# Tuning a nanobody against an integron gene cassette protein

The target was a bacterial integron gene cassette protein: MNQAIHFKTSMFDVSKEKENPINPIYGLSLLEWLRKKLEGRIDITEPDAEDWGWFSELEYEGNNYLIGACAFFEKGDDSTSEIEWVFQVHKHRNLKEKLFGQNKMTDSDGCFLFFKGLFDQEPGIKEVGVA

The starting binder was a nanobody: EVKLVESGGGLVQPGGSLRLSCAASGFPFFIPQAAWYRQTPGKQRDLVADIALLGRTNYGDSVKGRFTISRDNTKNTVYLQMNSLKPEDTAVYYCTANTNPGVVRPSDALSWGQGTQVTVSS

Here is the predicted structure of the unmutated complex.
């Protein structure tokens, strides 16, 4: 089952991100870029922070999702270099679906494949893979 | 809030085996980086093994070839299979989660479990 997309890019200077107020985790730049890039196509919420990272929410083809982004970056790293990223898609399920094992995230999930295709087509993003 | 619960520790004879488990909750995604550390009294925590979301693993020199780290993403659970146990493996074993898979340090962990005692003795 694939829920994560990984890639490398130098498109974002993550050292300039608004800091996650809980833990020093970087990823905001990707979510802001996606929200702007997909404006008018997919309504993605303004990114918010948790102890585990940065996330946004969206609805896609009748399902609700969380999307999360994490850059492989520590304070003090070279922010101008190509950085590895992990982007994850989590499908929300209601209590009934969870109890009966219904509507589970699959490798063919439309939202997952939409983002995979988006990253595959972006010239500044390299080495796209899934997990 | 990310929570980690270790289990599977115990008392075992030299040459024996144990399988440790670490169940994660409070996190909607697969853990990007997970690790096992161990600590003996009076010493710092040592990295035993780590595993990234994409399957890359790393092991401490003293456990290489004897221990195997693995993960089940659908259960958000990380495992440490410990074979050919030696008295020097006696320690409290801690599971960690980290969102920066490029650097595995105790100070970079998002969360730590309470630890599970492994004792290797005759």
């Amino acid at each position: 089952m694939n829920q994560a997309i990984h890639f490398k890019t130098s498109m974002f200077d993550v050292s300039k991100e608004k800091e996650n107020p809980i833990n020093p985790i970087y990823g905001l730049s990707l979510l802001e870029w996606l929200r702007k890039k997909l404006e008018g196509r997919i309504d993605i919420t303004e990114p918010d922070a948790e102890d585990w990272g940065w996330f946004s929410e969206l609805e896609y083809e009748g399902n609700n999702y969380l999307i999360g982004a994490c850059a492989f970056f520590e304070k003090g790293d070279d922010s101008t270099s190509e950085i590895e990223w992990v982007f994850q898609v989590h499908k929300h399920r209601n209590l009934k679906e969870k109890l009966f094992g219904q509507n589970k995230m699959t490798d063919s999930d439309g939202c997952f494949l939409f983002f995979k295709g988006l990253f595959d087509q972006e010239p500044g993003i390299k080495e796209v893979g899934v997990a | 809030e990310v929570k980690l619960v270790e289990s599977g520790g115990g008392l075992v004879q030299p040459g024996g085996s144990l399988r440790l488990s670490c169940a994660a909750s409070g996190f909607p995604f697969f853990i990007p980086q997970a690790a096992w550390y161990r600590q003996t009294p009076g010493k710092q925590r040592d990295l035993v093994a780590d595993i990234a979301l994409l399957g890359r693993t790393n092991y401490g020199d003293s456990v290489k070839g004897r221990f195997t780290i693995s993960r089940d993403n659908t259960k958000n659970t990380v495992y440490l299979q410990m074979n050919s146990l030696k008295p020097e493996d006696t320690a409290v074993y801690y599971c960690t989660a980290n969102t920066n898979p490029g650097v595995v340090r105790p100070s970079d962990a998002l969360s730590w479990g309470q630890g599970t005692q492994v004792t290797v003795s005759s």

Residues are numbered sequentially along each chain, without an antibody numbering scheme. All structures and binding effects described here were computed, not measured.

## The site

The site was a β-sheet face and its bordering loops. The binder's first recognition loop, CDR1, lay against target Trp52, Leu66, Gln88 and His90. CDR2 met target His6, while CDR3 reached target Trp52, Phe72 and Glu74. Each trial modified the best design so far, called the template.

## Trial 1: Leu53 to Ile, Thr99 to Pro

Binder Leu53, in CDR2, only grazed the sheet around target Val86, while Thr99, in CDR3, rested against target Trp52. Together, the substitutions were predicted to strengthen binding, and both entered the template.

Ile53 settled onto target Val86, and Pro99 added target Ile25, although binder Asn100 lost a hydrogen bond. Closer nonpolar packing may explain the gain.

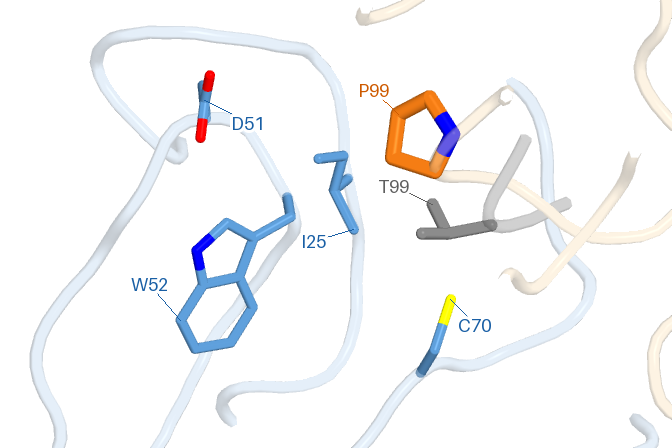
Thr99 to Pro, with the old side chain gray, the new one orange, and target Ile25, Asp51, Trp52 and Cys70 blue. The close-ups each come from a single predicted structure, whose polar contacts are dashed; the text counts only contacts that most of the models share.

## Trial 2: Phe29 to Ser, Leu110 to Arg

Binder Phe29, in CDR1, nestled among target Trp52, Leu66, Ile67, Gly68, Gln88 and His90. Leu110, in CDR3, touched target Asp51 and Trp52. Predicted binding was far weaker, and the template stood.

The variant could not be placed reliably on the target, leaving no contacts to interpret. Making both hydrophobic side chains polar plausibly removed important packing.

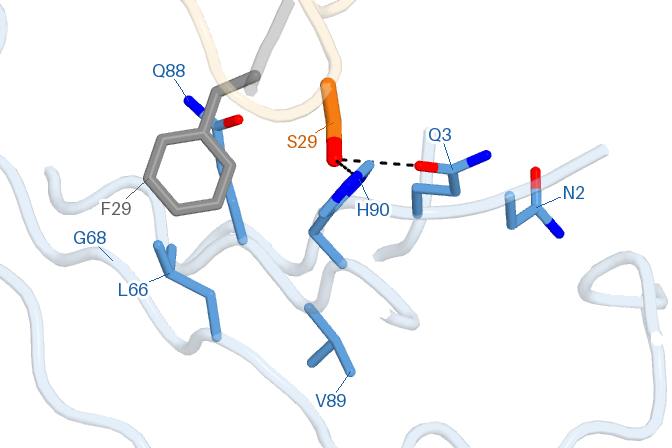
Phe29 to Ser, with target Leu66, Gly68, Gln88 and His90.

## Trial 3: Phe29 to Ser, Leu54 to Thr

The same Phe29 substitution was paired with a change at CDR2's Leu54, which touched target His6, Phe72, Glu84 and Val86. This design ranked far lower than the template.

Ser29 merely brushed target Trp52 and Gln88, and Thr54 kept only His6. New contacts elsewhere did not compensate. Serine probably cannot fill the space of an aromatic ring, though it was never tested alone.

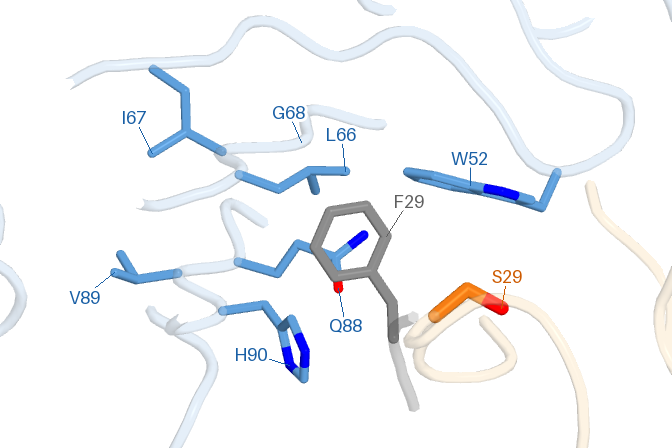
Phe29 to Ser, with target Trp52, Leu66, Ile67 and Gln88.

## Trial 4: Leu54 to Asn, Val103 to Asn

Binder Leu54 lay on the patch around target Val86, and CDR3's Val103 touched target Glu74. Predicted binding was essentially unchanged, so the template was kept.

Asn54 lost target Val86 but retained His6 and Phe72 and hydrogen-bonded to Glu84, which also gained a salt bridge from binder Arg56. Asn103 still touched target Glu74. Polar contacts may have offset the lost packing.

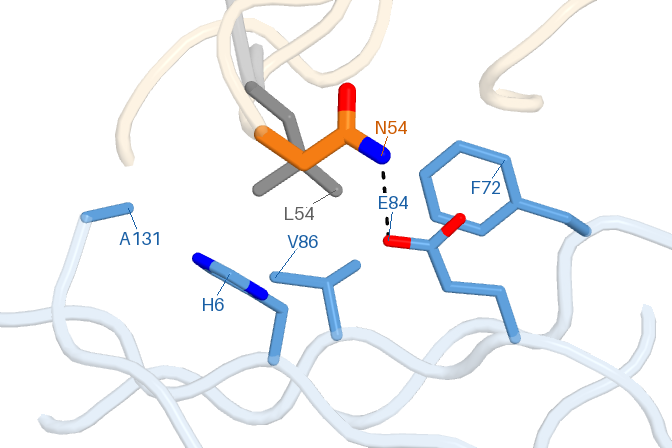
Leu54 to Asn, with target His6, Phe72, Glu84 and Val86.

## Trial 5: Phe27 to Tyr, Arg105 to Gln

CDR1's Phe27 leaned on target Trp52, and CDR3's Arg105 formed a salt bridge with target Glu74. The pair of substitutions was expected to reduce affinity and was dropped.

Tyr27 preserved the Trp52 contact, whereas Gln105 made no lasting contact. The missing charge pair is a likely contributor, alongside packing lost at binder Phe30 and Leu54.

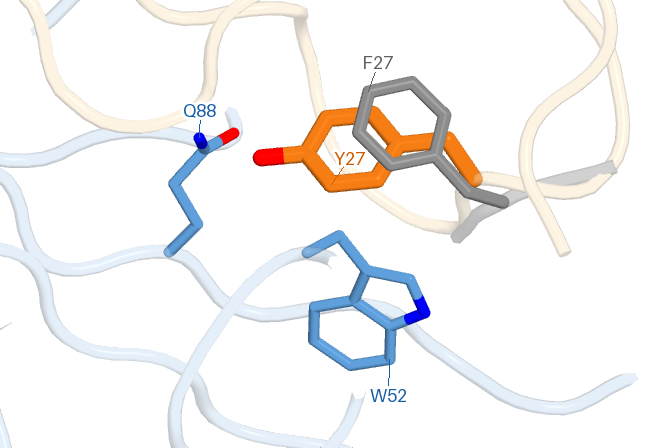
Phe27 to Tyr, with target Trp52 and Gln88.

## Trial 6: Pro28 to Ser, Asn100 to Tyr

CDR1's Pro28 sat against target Trp52, Leu66 and His90, its backbone hydrogen-bonding to Asn2 and His90. CDR3's Asn100 touched target Ile25 and hydrogen-bonded to the Pro24 backbone. The predicted effect was strongly negative.

No dependable model of the complex emerged. Serine may have loosened CDR1, or tyrosine may have been too bulky to replace asparagine.

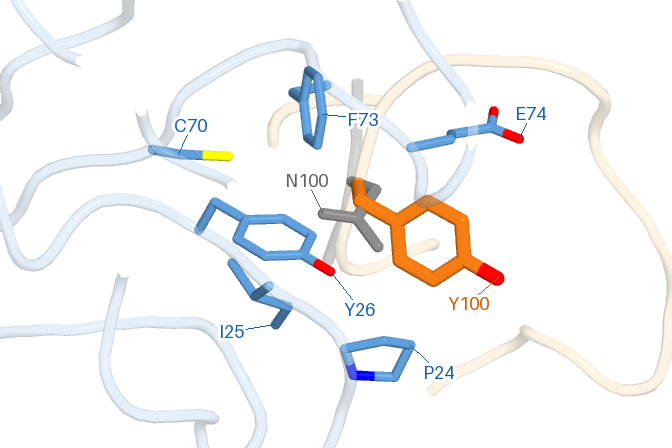
Asn100 to Tyr, with target Pro24, Ile25, Phe73 and Glu74.

## Trial 7: Phe30 to Tyr, Asn100 to Asp

CDR1's Phe30 touched target Asn2 and Ala4, with a backbone hydrogen bond to Gln88. Binder Asn100 engaged target Pro24 and Ile25. The variant ranked lower than the template.

Tyr30 kept the backbone bond and now met target Met1 and Gln3. Asp100 only skimmed target Pro24 and Cys70, perhaps because its carboxylate cannot donate a hydrogen bond to a backbone carbonyl as an amide can.

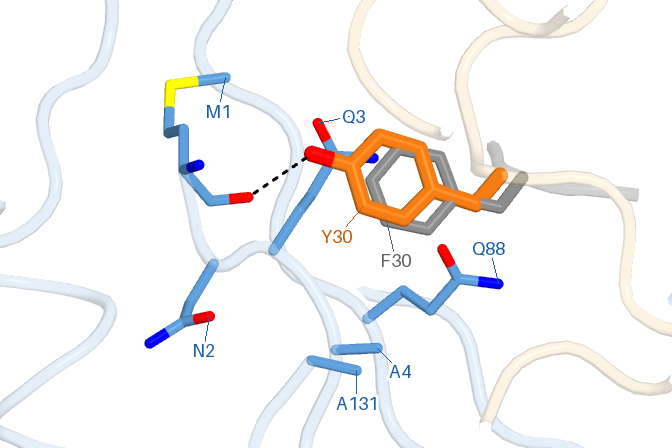
Phe30 to Tyr, with target Met1, Gln3, Ala4 and Gln88.

## Trial 8: Val103 to Arg, Arg105 to Gly

Both binder residues engaged target Glu74, Val103 through packing and Arg105 through a salt bridge. The substitutions were predicted to weaken binding.

Arg103 took over the salt bridge, while Gly105 had no stable contact. That bridge alone was apparently insufficient: its geometry may matter, or glycine may have made the loop too flexible.

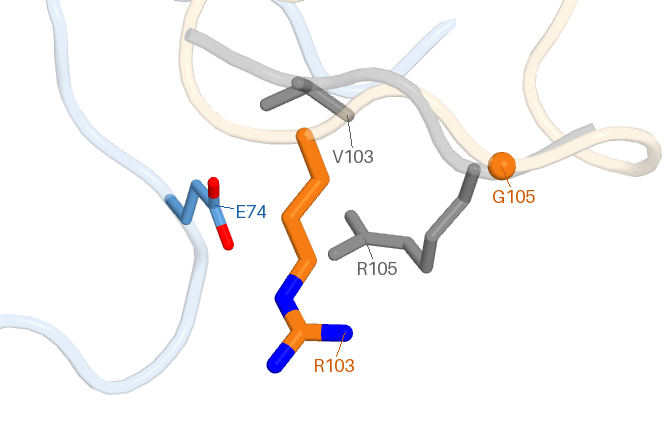
Val103 to Arg and Arg105 to Gly, with target Glu74.

## Trial 9: Pro101 to Tyr, Val103 to Lys

In CDR3, Pro101 rested on target Cys70 and Phe72, and Val103 on target Glu74. Predicted binding was weaker, leaving the template in place.

Tyr101 kept only Phe72, while Lys103 added a backbone hydrogen bond to Glu74 but no salt bridge. Binder Phe30 and Leu54 also lost packing, suggesting that the compact proline helped seat the interface.

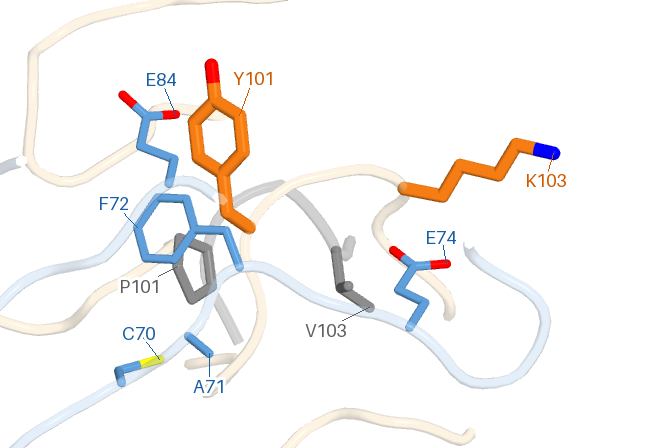
Pro101 to Tyr and Val103 to Lys, with target Cys70, Phe72 and Glu74.

## Trial 10: Phe30 to Leu, Gly102 to Asn

Binder Phe30 contacted target Asn2, Ala4 and Gln88, whereas CDR3's Gly102 had no consistent partner. This combination was expected to enhance affinity and became the template.

Leu30 retained just the backbone bond to Gln88. Asn102 lay against target Phe72 and Phe73 and hydrogen-bonded to Asp77, and binder Ile53, Pro99 and Asn100 gained contacts too. The foothold at 102 is an appealing explanation, but the substitutions' effects cannot be separated.

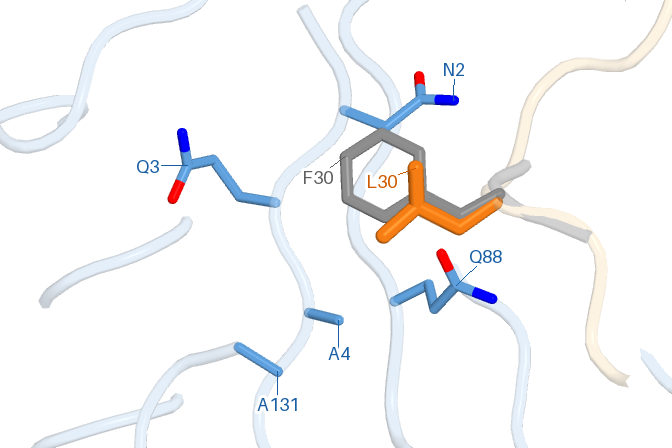
Phe30 to Leu, with target Asn2, Ala4 and Gln88.

## Trial 11: Pro28 to Gln, Ile53 to Tyr

Binder Pro28 touched target Leu66 and His90, and binder Ile53 touched target Phe72 and Val86. The design ranked far below the new template.

Gln28 lost Leu66 and the backbone bond to His90, which it now scarcely reached. Tyr53 exchanged target Phe72 for Ala4. Proline's rigid ring may hold CDR1 in the shape this surface needs.

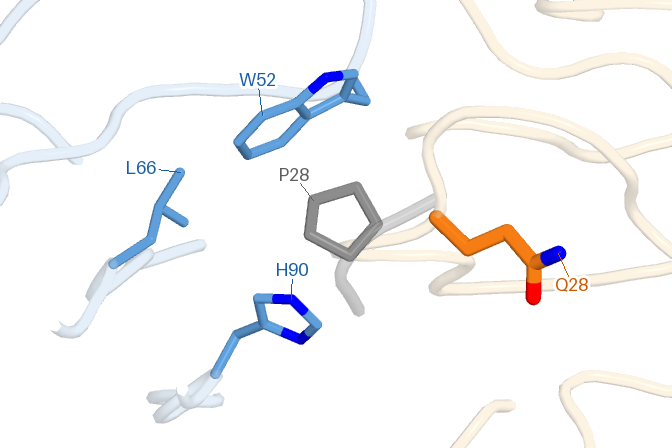
Pro28 to Gln, with target Trp52, Leu66 and His90.

## Trial 12: Leu30 to Lys, Asn100 to Pro

Binder Leu30 made its backbone bond to target Gln88. Binder Asn100 hydrogen-bonded to target Glu74 and the backbones of Pro24 and Phe73. The changes were predicted to weaken binding sharply.

Lys30 kept its bond and added one to the backbone of target Ala131, but Pro100 only touched target Phe72. The binder shifted, and its Leu54 lost most of its packing. Proline lacks hydrogen-bond donors, so it probably undid a network that positioned CDR3.

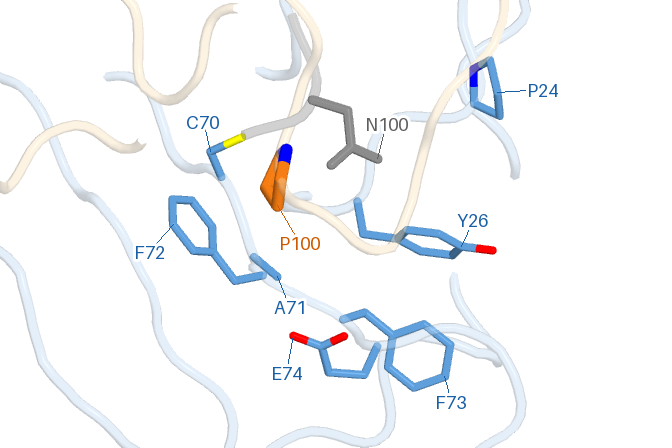
Asn100 to Pro, with target Pro24, Phe72, Phe73 and Glu74.

## Trial 13: Gln33 to Arg, Asn102 to Arg

CDR1's Gln33 had no persistent target contact, while binder Asn102 met target Phe72, Phe73 and Asp77. The predicted effect was positive, and both substitutions joined the template.

Arg102 kept both phenylalanines, added target Glu74 and formed a salt bridge with Asp77. A long, positively charged side chain seems well suited to this aromatic, acidic loop. Arg33 found no regular partner, although an indirect contribution remains possible.

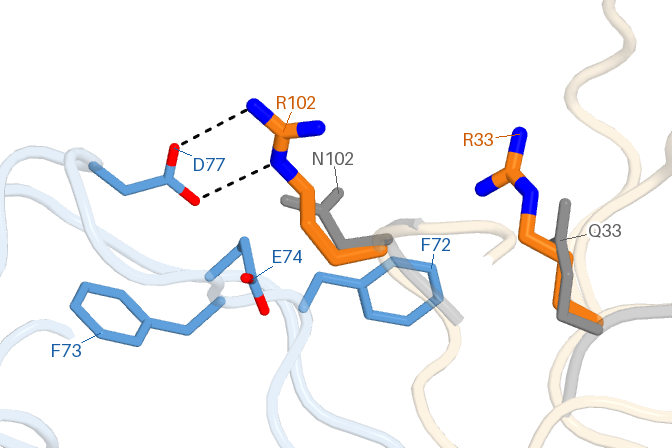
Asn102 to Arg and Gln33 to Arg, with target Phe72, Phe73, Glu74 and Asp77.

## Trial 14: Pro28 to His, Pro99 to Tyr

Binder Pro28 lay against target Leu66 and His90, and binder Pro99 against target Asn23, Ile25 and Trp52. Replacing both was expected to reduce affinity greatly.

His28 kept its predecessor's contacts and added a hydrogen bond to His90. Tyr99 traded target Trp52 for Pro24, and binder Phe29, Leu30 and Asn100 lost contacts. These changes only partly explain so large a drop; lost loop rigidity may also matter.

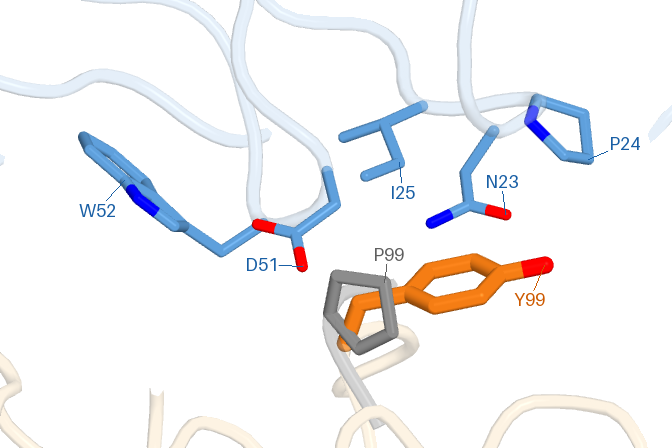
Pro99 to Tyr, with target Asn23, Pro24, Ile25 and Trp52.

## Trial 15: Leu30 to Tyr, Leu54 to Tyr

Binder Leu30 contacted target Asn2 and Gln88, and binder Leu54 covered target His6, Phe72, Glu84 and Val86. Predicted binding was weaker than the template's.

Tyr30 swapped target Asn2 for Gln3 and Ala4. Tyr54 lost target Glu84 but reached Ala131 and hydrogen-bonded to the Trp85 backbone. The contacts offer no clear explanation, though the larger rings may have fitted less comfortably.

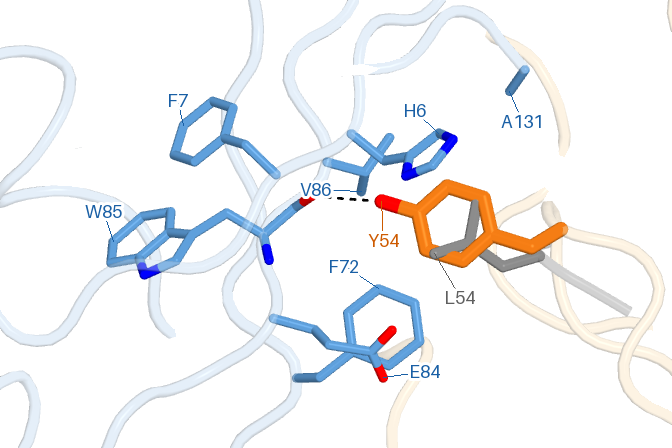
Leu54 to Tyr, with target His6, Phe72, Trp85 and Val86.

## The final design

The best design came from trial 13: EVKLVESGGGLVQPGGSLRLSCAASGFPFLIPRAAWYRQTPGKQRDLVADIAILGRTNYGDSVKGRFTISRDNTKNTVYLQMNSLKPEDTAVYYCTANPNPRVVRPSDALSWGQGTQVTVSS

It carried Phe30 to Leu, Gln33 to Arg, Leu53 to Ile, Thr99 to Pro and Gly102 to Arg, by way of Asn. It ranked far higher than the start, with a confidently predicted interface.

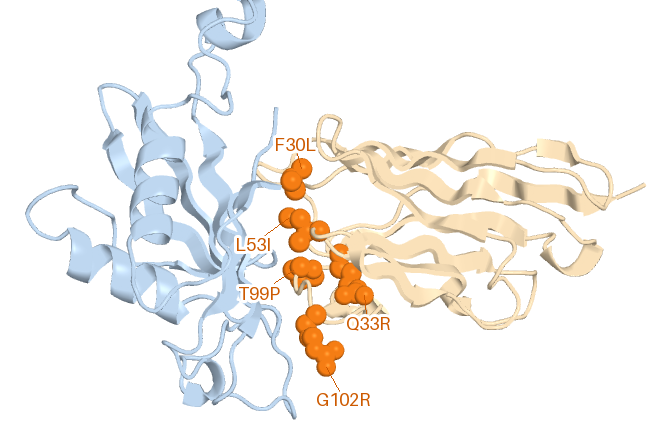
The final complex, with the target pale blue, the binder pale orange and side chains that differ from the start as orange spheres.

## What this target wants

Because substitutions came in pairs, preferences at single positions are inferences. In CDR1, the predictions favor a rigid Pro28 and an aromatic Phe29 against the patch around target Leu66 and His90, with leucine at 30. In CDR2, they favor medium-sized side chains over target Phe72 and Val86: isoleucine at 53 and leucine at 54, where asparagine also appeared tolerable.

In CDR3, they favor prolines at 99 and 101, flanking an Asn100 that donates hydrogen bonds to the target backbone. Arginines at 102 and 105 complement target Asp77 and Glu74, respectively.

The predictions argue against shrinking binder Phe29 to serine, replacing the interface prolines or Asn100, or removing Arg105, even with an arginine added nearby. Designs with tyrosine at 30, 53 or 54 also ranked lower, despite making new contacts.